# Changes to a minibinder against phosphoribosylglycinamide formyltransferase

The target is phosphoribosylglycinamide formyltransferase from Alphaproteobacteria.

Target sequence: MKIAILISGRGSNMAALAECEERFDICLVAADRAAAGLDSAAQKGYKTALIDRKNYLTKTEHEEALATEIAAHDPDWIILAGYMSVLSETFINRFNGRVVNIHPSLLPDYKGLNTHARVLADKQTHHGVSVHLVTAALDDGPLLAQIKLAIDQNDTETSLAQRVLELEHQLYPAVIAALSEGAVLIDGKNVRWSATERLRTITGGVVCFPQL

Starting binder: SDDPFEEAEKYYMPGIDYSPMEGMSREEQYDYVIELLAKAAIDYGVVATEEEIEEFRREVREFLERYD

Here is the predicted structure of the unmutated complex.
Amino acid sequence: MKIAILISGRGSNMAALAECEERFDICLVAADRAAAGLDSAAQKGYKTALIDRKNYLTKTEHEEALATEIAAHDPDWIILAGYMSVLSETFINRFNGRVVNIHPSLLPDYKGLNTHARVLADKQTHHGVSVHLVTAALDDGPLLAQIKLAIDQNDTETSLAQRVLELEHQLYPAVIAALSEGAVLIDGKNVRWSATERLRTITGGVVCFPQL
Amino acid sequence: SDDPFEEAEKYYMPGIDYSPMEGMSREEQYDYVIELLAKAAIDYGVVATEEEIEEFRREVREFLERYD
């Protein structure tokens, strides 16, 4: 299974995915801005592309250039790993909806930005991470996997964000490896797991989906 | 678009809450949007150091100015 990874910065989730390269083939790491994650990917020997948003007058022109670069590598899946820009329906449809994102909340709760601050302000007892298909609606695609964690009484926005990020680094590689192995199957909006072994090694949270 | 905040919403995220900007100066509106997006960049692990965060703030400001 070939994947293209999209980043906007340090790419810590891209680095976590790269440690599982025996399970899937990273054919491209692309960025929409000059960033340390692109340099790190190049140092590991991956093909890289910078499609800098500053060089394009419109979002449409930028996305067309990005899509053209990605398509030249013929990926099976596009993996968003700290990609800050919203992808258009045109972009998603060009890749047959084969776009995956990771979001730092228990979707459908806390769609959009600043989830760590929002859950703390609301005095929630739990937070989490969701891996989902990307659709035209923000953070609204079918779930591939979800993991929850208890919010510690002394958690700050910073400490909670770090604990969530550590779960992301475990969950994302596990889900993408499972997708590559056929352990999770996607049929339109239906997501079905036939084997959950890759999720059983995750620590620091409780898997909400799939049922283990 | 001739509204920089609509362009920022299209580019970075939909659903920017504009209600806090009511009654703000243009400079205050820029600072509000810049800090909102900088916090998101920290949350997504896009930036971490003060230098990276400040560079990202500058990029968002340049974006807003281009469409204003």

All structures and binding outcomes here are computed predictions, with no measurements behind them.

## Y44R

The starting binder is the first baseline. Its Y44, in helix 2, rests against target M84 and P104. What happens to predicted binding with Y44R?

Prediction: It improves, and this mutant becomes the baseline. The arginine only grazes target Y83, M84 and L113. Binder M13 gains contact with target G112, while binder P14 and A40 lose target V86 and L113, respectively. With so little new contact, the benefit may come from removing an awkwardly fitting ring.

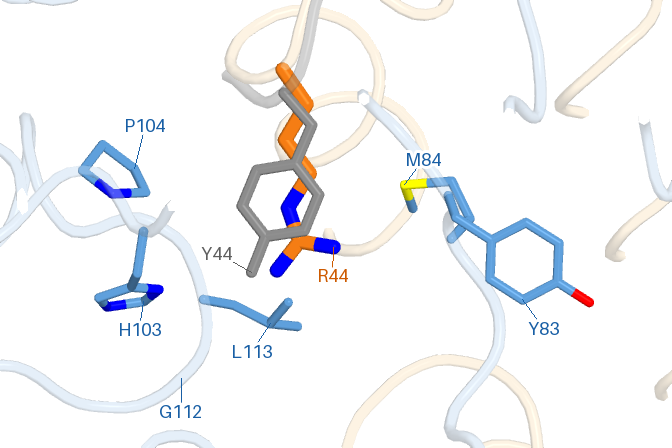
Binder Y44R, with the old side chain gray, the new one orange, and target Y83, M84, P104 and L113 among the blue residues. In every panel, a dashed line is a polar contact in that particular model; a bond that most other predictions lack is treated as absent in the text.

## A41Q

Binder A41, in helix 2, lies against target M84. Is A41Q expected to improve on the baseline?

Prediction: No, it is a large step backward and is dropped. The mutant has no reliable placement on the target. Possibly a spot that suits a methyl group cannot hold a longer, polar side chain.

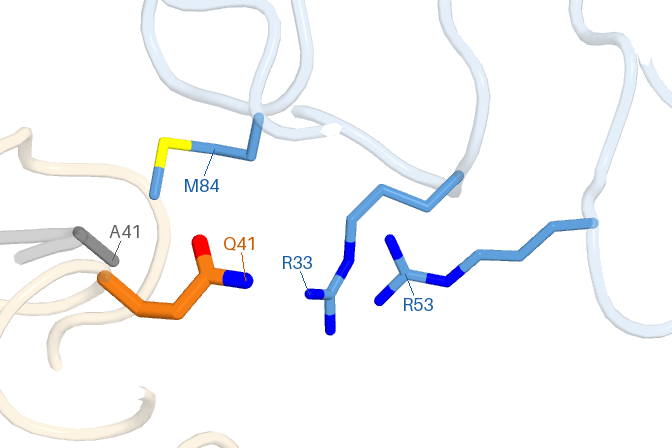
Binder A41Q with target R33, R53 and M84.

## P14V

Binder P14, in the loop after helix 1, touches target L138. Where does P14V belong: predicted stronger binder, weaker binder, or no difference?

Prediction: A much weaker binder, so proline stays. No bound arrangement is modelled with confidence. Valine is also hydrophobic, which suggests that proline matters because its ring restricts the loop's shape.

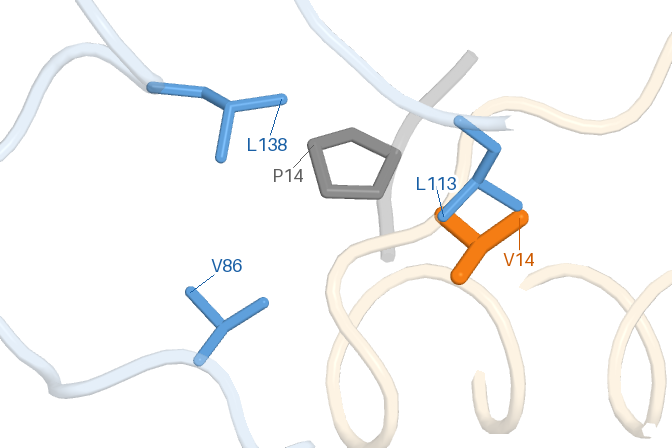
Binder P14V, superimposed on the baseline's pose, with target V86, L113 and L138.

## Y11D

Binder Y11, in helix 1, hydrogen-bonds to target D32 and leans on R53, K59 and S85, while its backbone bonds to S85 and V86. What is the predicted effect of Y11D?

Prediction: Neutral, and the baseline keeps tyrosine. Aspartate preserves those backbone bonds and forms a salt bridge with target R53, and binder K10 gains a backbone hydrogen bond to target K59. The new polar contacts may offset the loss of the ring.

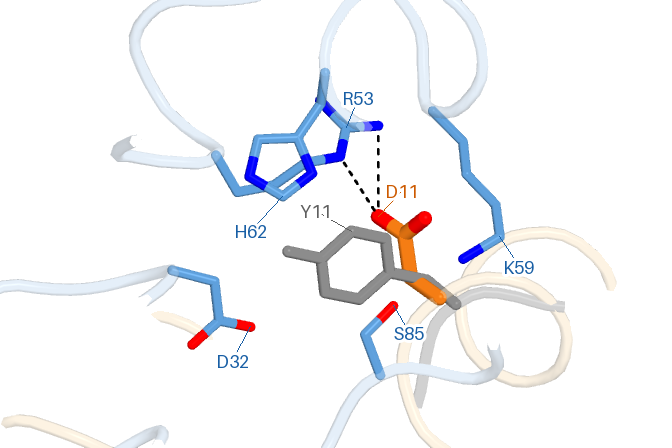
Binder Y11D with target D32, R53, K59 and S85.

## Y67V

Binder Y67, in helix 3, hydrogen-bonds to target R53. Would you expect Y67V to make a better or a worse binder?

Prediction: A worse binder, so tyrosine remains. Valine makes no lasting contact with the target, probably because it has neither the reach nor the hydroxyl to engage the arginine.

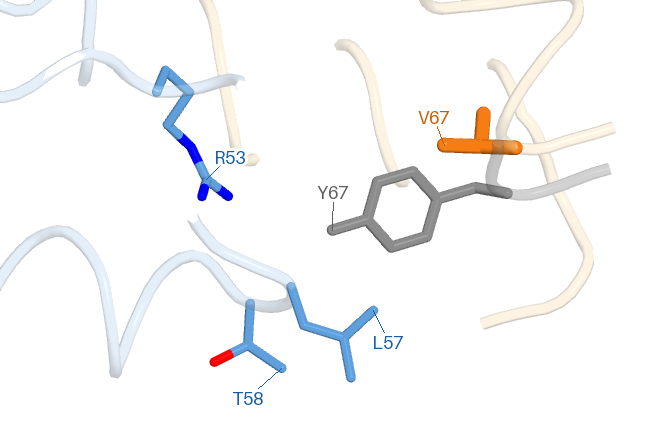
Binder Y67V with target R53, L57 and T58.

## M13G

Binder M13, in the loop after helix 1, sits against target G112, L113 and L138. How does modelled binding respond to M13G?

Prediction: It improves, and M13G joins Y44R in the baseline. Glycine only brushes target V86, L113 and L138. Binder Y12 now meets target M84 and binder A40 regains target L113, though binder Y11 loses its backbone bond to target S85. Removing the side chain may let the loop bend and its neighbours settle closer.

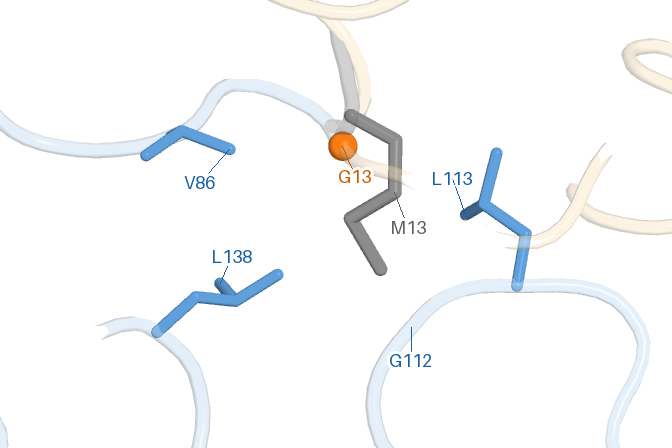
Binder M13G with target V86, G112, L113 and L138.

## R44L

Binder R44, in helix 2, now makes only glancing contact with target G82, Y83, M84, G112 and L113. Is R44L a predicted improvement over the baseline?

Prediction: No, it is on par, and arginine stays. Leucine nestles against target G82 and M84. The backbone bond to target R10 shifts from binder V46 to G45, and binder Y11 recovers its bond to target S85. Binder D43 and V46 lose their packing with target H116 and G9, respectively. That such different side chains tie supports the idea that the earlier gain comes from removing tyrosine.

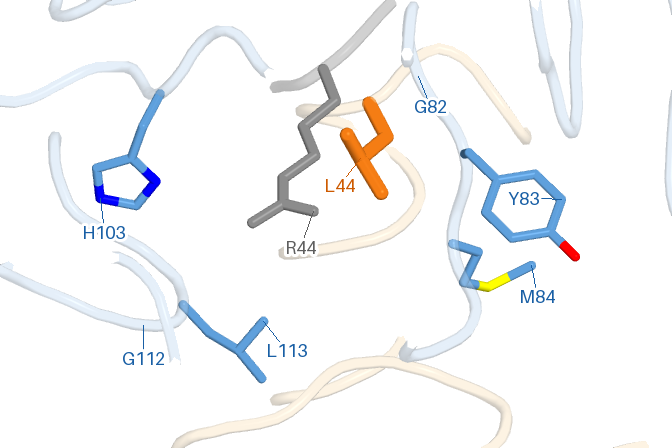
Binder R44L with target G82, Y83, M84 and L113.

## G45Q

Binder G45, in the loop between helices 2 and 3, skims target R10, G11 and S12. Would you class G45Q as stronger, weaker or unchanged in predicted binding?

Prediction: Stronger, and G45Q enters the baseline. Its backbone hydrogen-bonds to the backbones of target R10 and G11, and the residue packs against S12 and L165. Binder V46 and E59 lose contact with target G82 and K54, respectively. The glutamine plausibly seats the loop where the two backbones can pair.

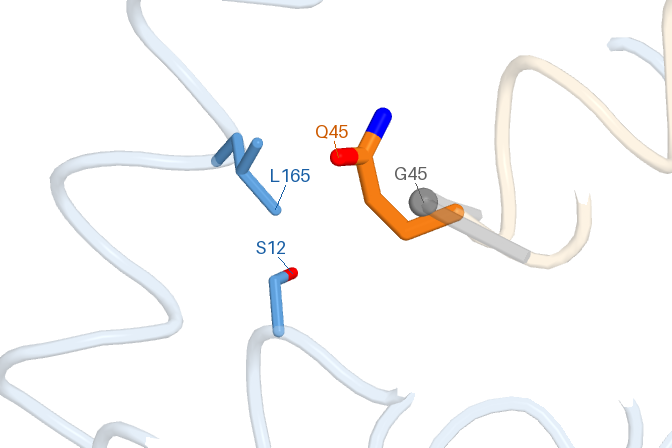
Binder G45Q with target S12 and L165.

## G13S

Binder loop residue G13 lightly touches target M84 and L113. What verdict describes the computed effect of G13S on binding?

Prediction: Negative, so glycine is kept. Serine presses on target L113, and binder Y11 gains hydrogen bonds to target D32 and S85. However, binder K10 loses its contact with target K59 and its backbone bonds to S85 and V86. Even a small side chain here seems to shift the neighbouring backbone.

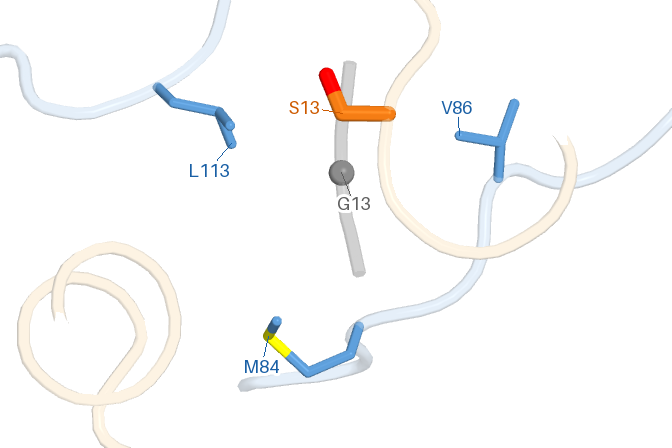
Binder G13S with target M84, V86 and L113.

## D43E

Binder D43, in helix 2, rests on target H116, close to the like charge of target E157. Does D43E give a better or a worse predicted binder?

Prediction: A worse one, and aspartate stays. Glutamate keeps the contact with target H116, adds packing with N114 and hydrogen-bonds to the backbones of N114 and T115. These added contacts do not explain the decline.

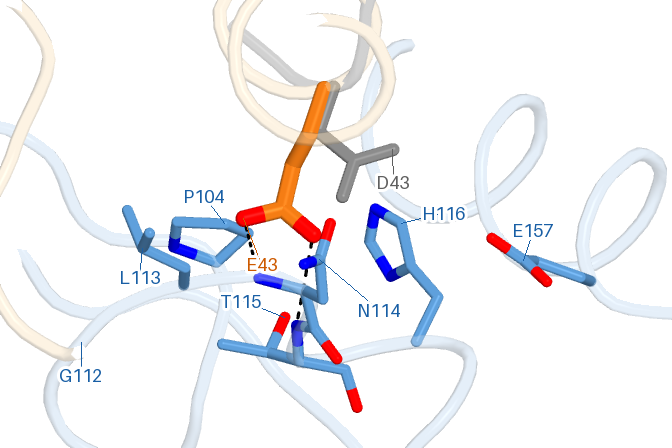
Binder D43E with target N114, T115, H116 and E157.

## G13A

The baseline's loop still has G13, in faint contact with target M84 and L113. What happens to predicted binding with G13A?

Prediction: It gets much weaker, and glycine remains. Alanine touches target L113, and binder A41 gains target M84 as binder Y12 loses it. Binder Q45 also loses its backbone bonds to target R10 and G11. Methionine, serine and alanine all trail glycine, suggesting a need for its backbone freedom or lack of bulk, though size alone cannot explain why alanine costs more than serine.

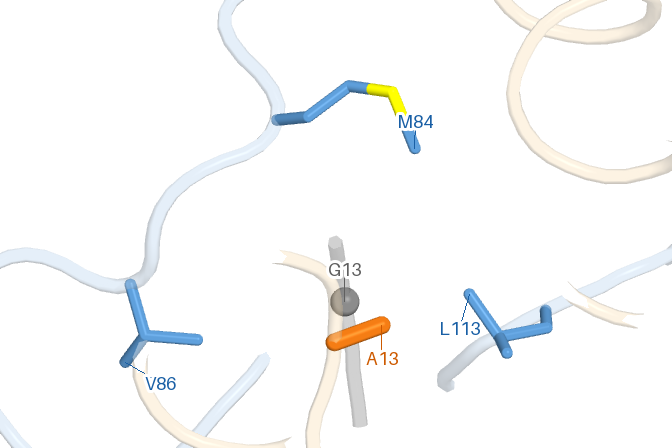
Binder G13A with target M84, V86 and L113.

## Q45Y

Binder loop residue Q45 pairs its backbone with target R10 and G11 and lies against S12 and L165. Is Q45Y expected to bind better than the baseline?

Prediction: No, it falls far behind and is set aside. Tyrosine still touches target S12 and L165, but the backbone pairing is gone. Binder K10 also loses target K59, S85 and V86, while binder Y11 picks up contacts with the latter two. The rigid ring may push the loop out of hydrogen-bonding alignment.

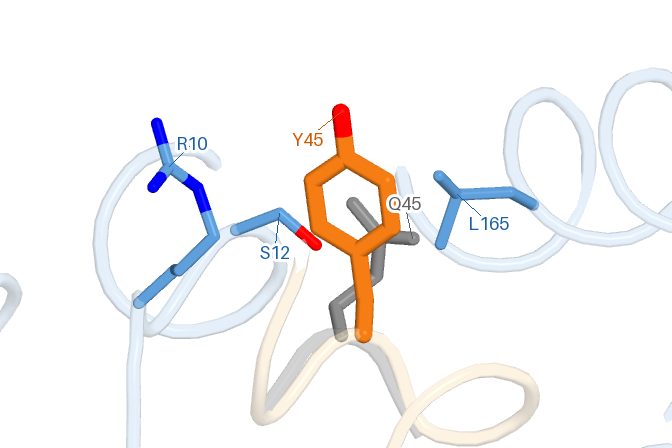
Binder Q45Y with target R10, S12 and L165.

## E52H

Binder E52, in helix 3, forms a salt bridge with target R10. Which bin fits the predicted binding of E52H: stronger, weaker or unchanged?

Prediction: Weaker by a wide margin, so glutamate is retained. The modelled complex is too uncertain to read contacts from. Histidine is shorter and mostly uncharged, so loss of the salt bridge is a likely cause.

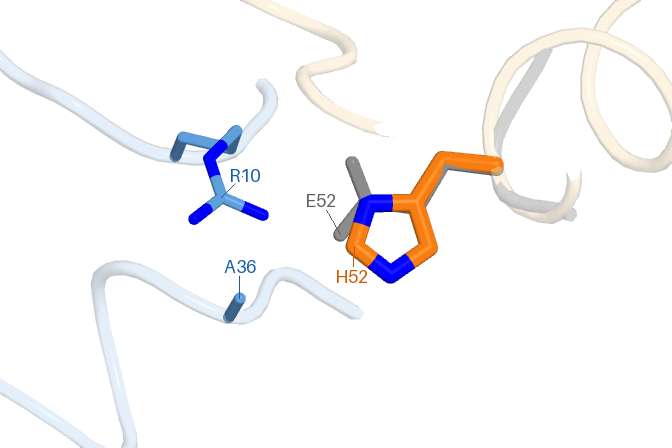
Binder E52H, superimposed on the baseline's pose, with target R10 and A36.

## K39H

Binder K39, in helix 2, forms a salt bridge with target E157. How does K39H affect predicted binding?

Prediction: Negatively, and the drop is large, so lysine stays. Histidine hydrogen-bonds to target E157 and contacts N114, while binder Q45 loses its backbone bond to target G11. Fitting a ring against N114 may displace helix 2 and the loop that follows it.

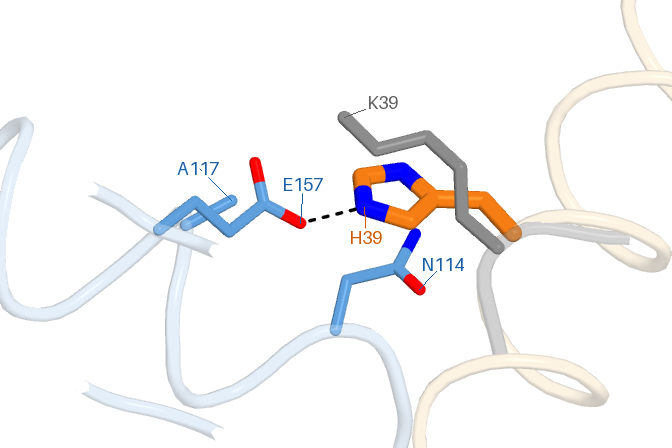
Binder K39H with target N114, A117 and E157.

## V46F

Binder V46, in the loop before helix 3, tucks against target S8, G9 and M84 and pairs its backbone with R10. Would you predict a better or a worse binder from V46F?

Prediction: A far worse binder, and valine is kept. Phenylalanine retains target R10 and M84 but trades S8 and G9 for G82. Binder Q45 loses its bond to target G11, and binder P14 loses contact with target V86. The ring is probably too large for the space valine fills.

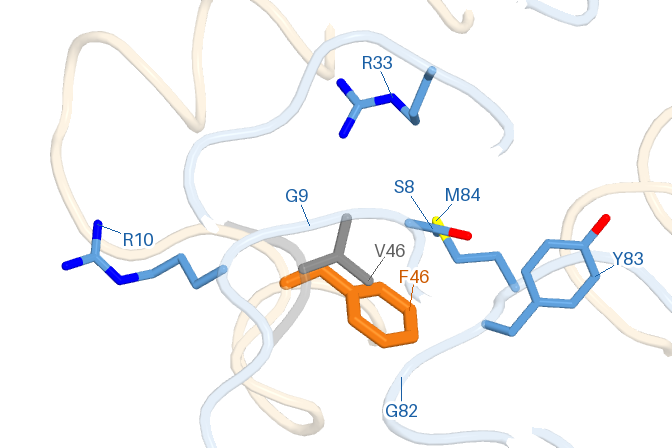
Binder V46F with target S8, G9, R10, G82 and M84.

## K39Q

In helix 2 of the baseline, K39 still pairs its charge with target E157. What does K39Q do to modelled binding?

Prediction: Very little, and the baseline stands. Glutamine hydrogen-bonds to target E157, and binder E59 regains contact with target K54. The positive charge thus appears dispensable, which points to shape as histidine's problem.

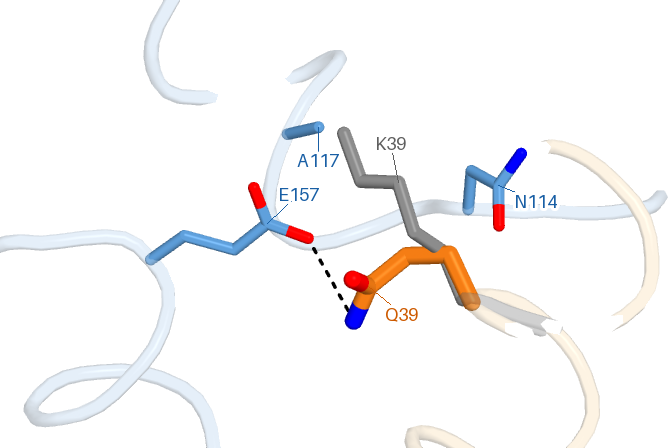
Binder K39Q with target N114, A117 and E157.

## Y44R, M13G and G45Q together

The best design carries these three changes and is predicted to bind far better than the starting binder, with a confidently modelled interface.

Its sequence: SDDPFEEAEKYYGPGIDYSPMEGMSREEQYDYVIELLAKAAIDRQVVATEEEIEEFRREVREFLERYD

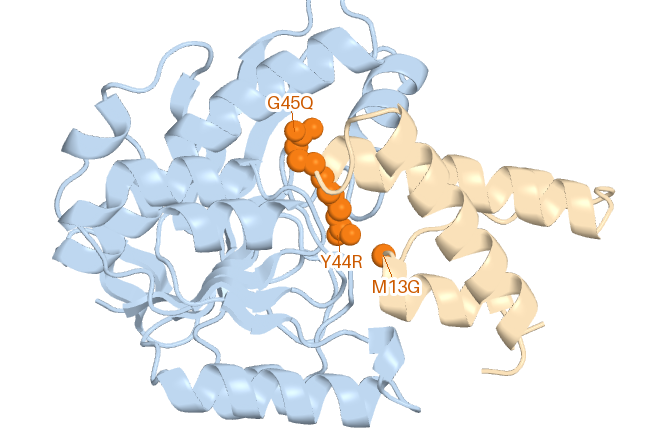
The whole final complex, with the target pale blue, the binder pale orange and the side chains that differ from the start as orange spheres.

## What this target wants from a binder

The predictions favor backbone pairing in two places: binder Q45 and V46 with the target loop at R10 and G11, and binder K10 and Y11 with target S85 and V86. The side chains that appear to support this fit are a flexible glutamine at binder position 45, a compact valine at 46, glycine at 13 and proline at 14.

Around these anchors, they favor an acid at binder position 52 for target R10, tyrosine at 67, a small alanine at 41 and aspartate over glutamate at 43. Binder position 39 suits a flexible hydrogen-bond donor, lysine or glutamine, facing target E157. Binder position 11 accepts tyrosine or aspartate, and 44 accepts arginine or leucine.

The predictions argue against the rings tried at binder positions 39, 44, 45, 46 and 52, and against every side chain tried at 13. Extra contacts alone are a poor guide, especially when they come at the expense of backbone hydrogen bonds.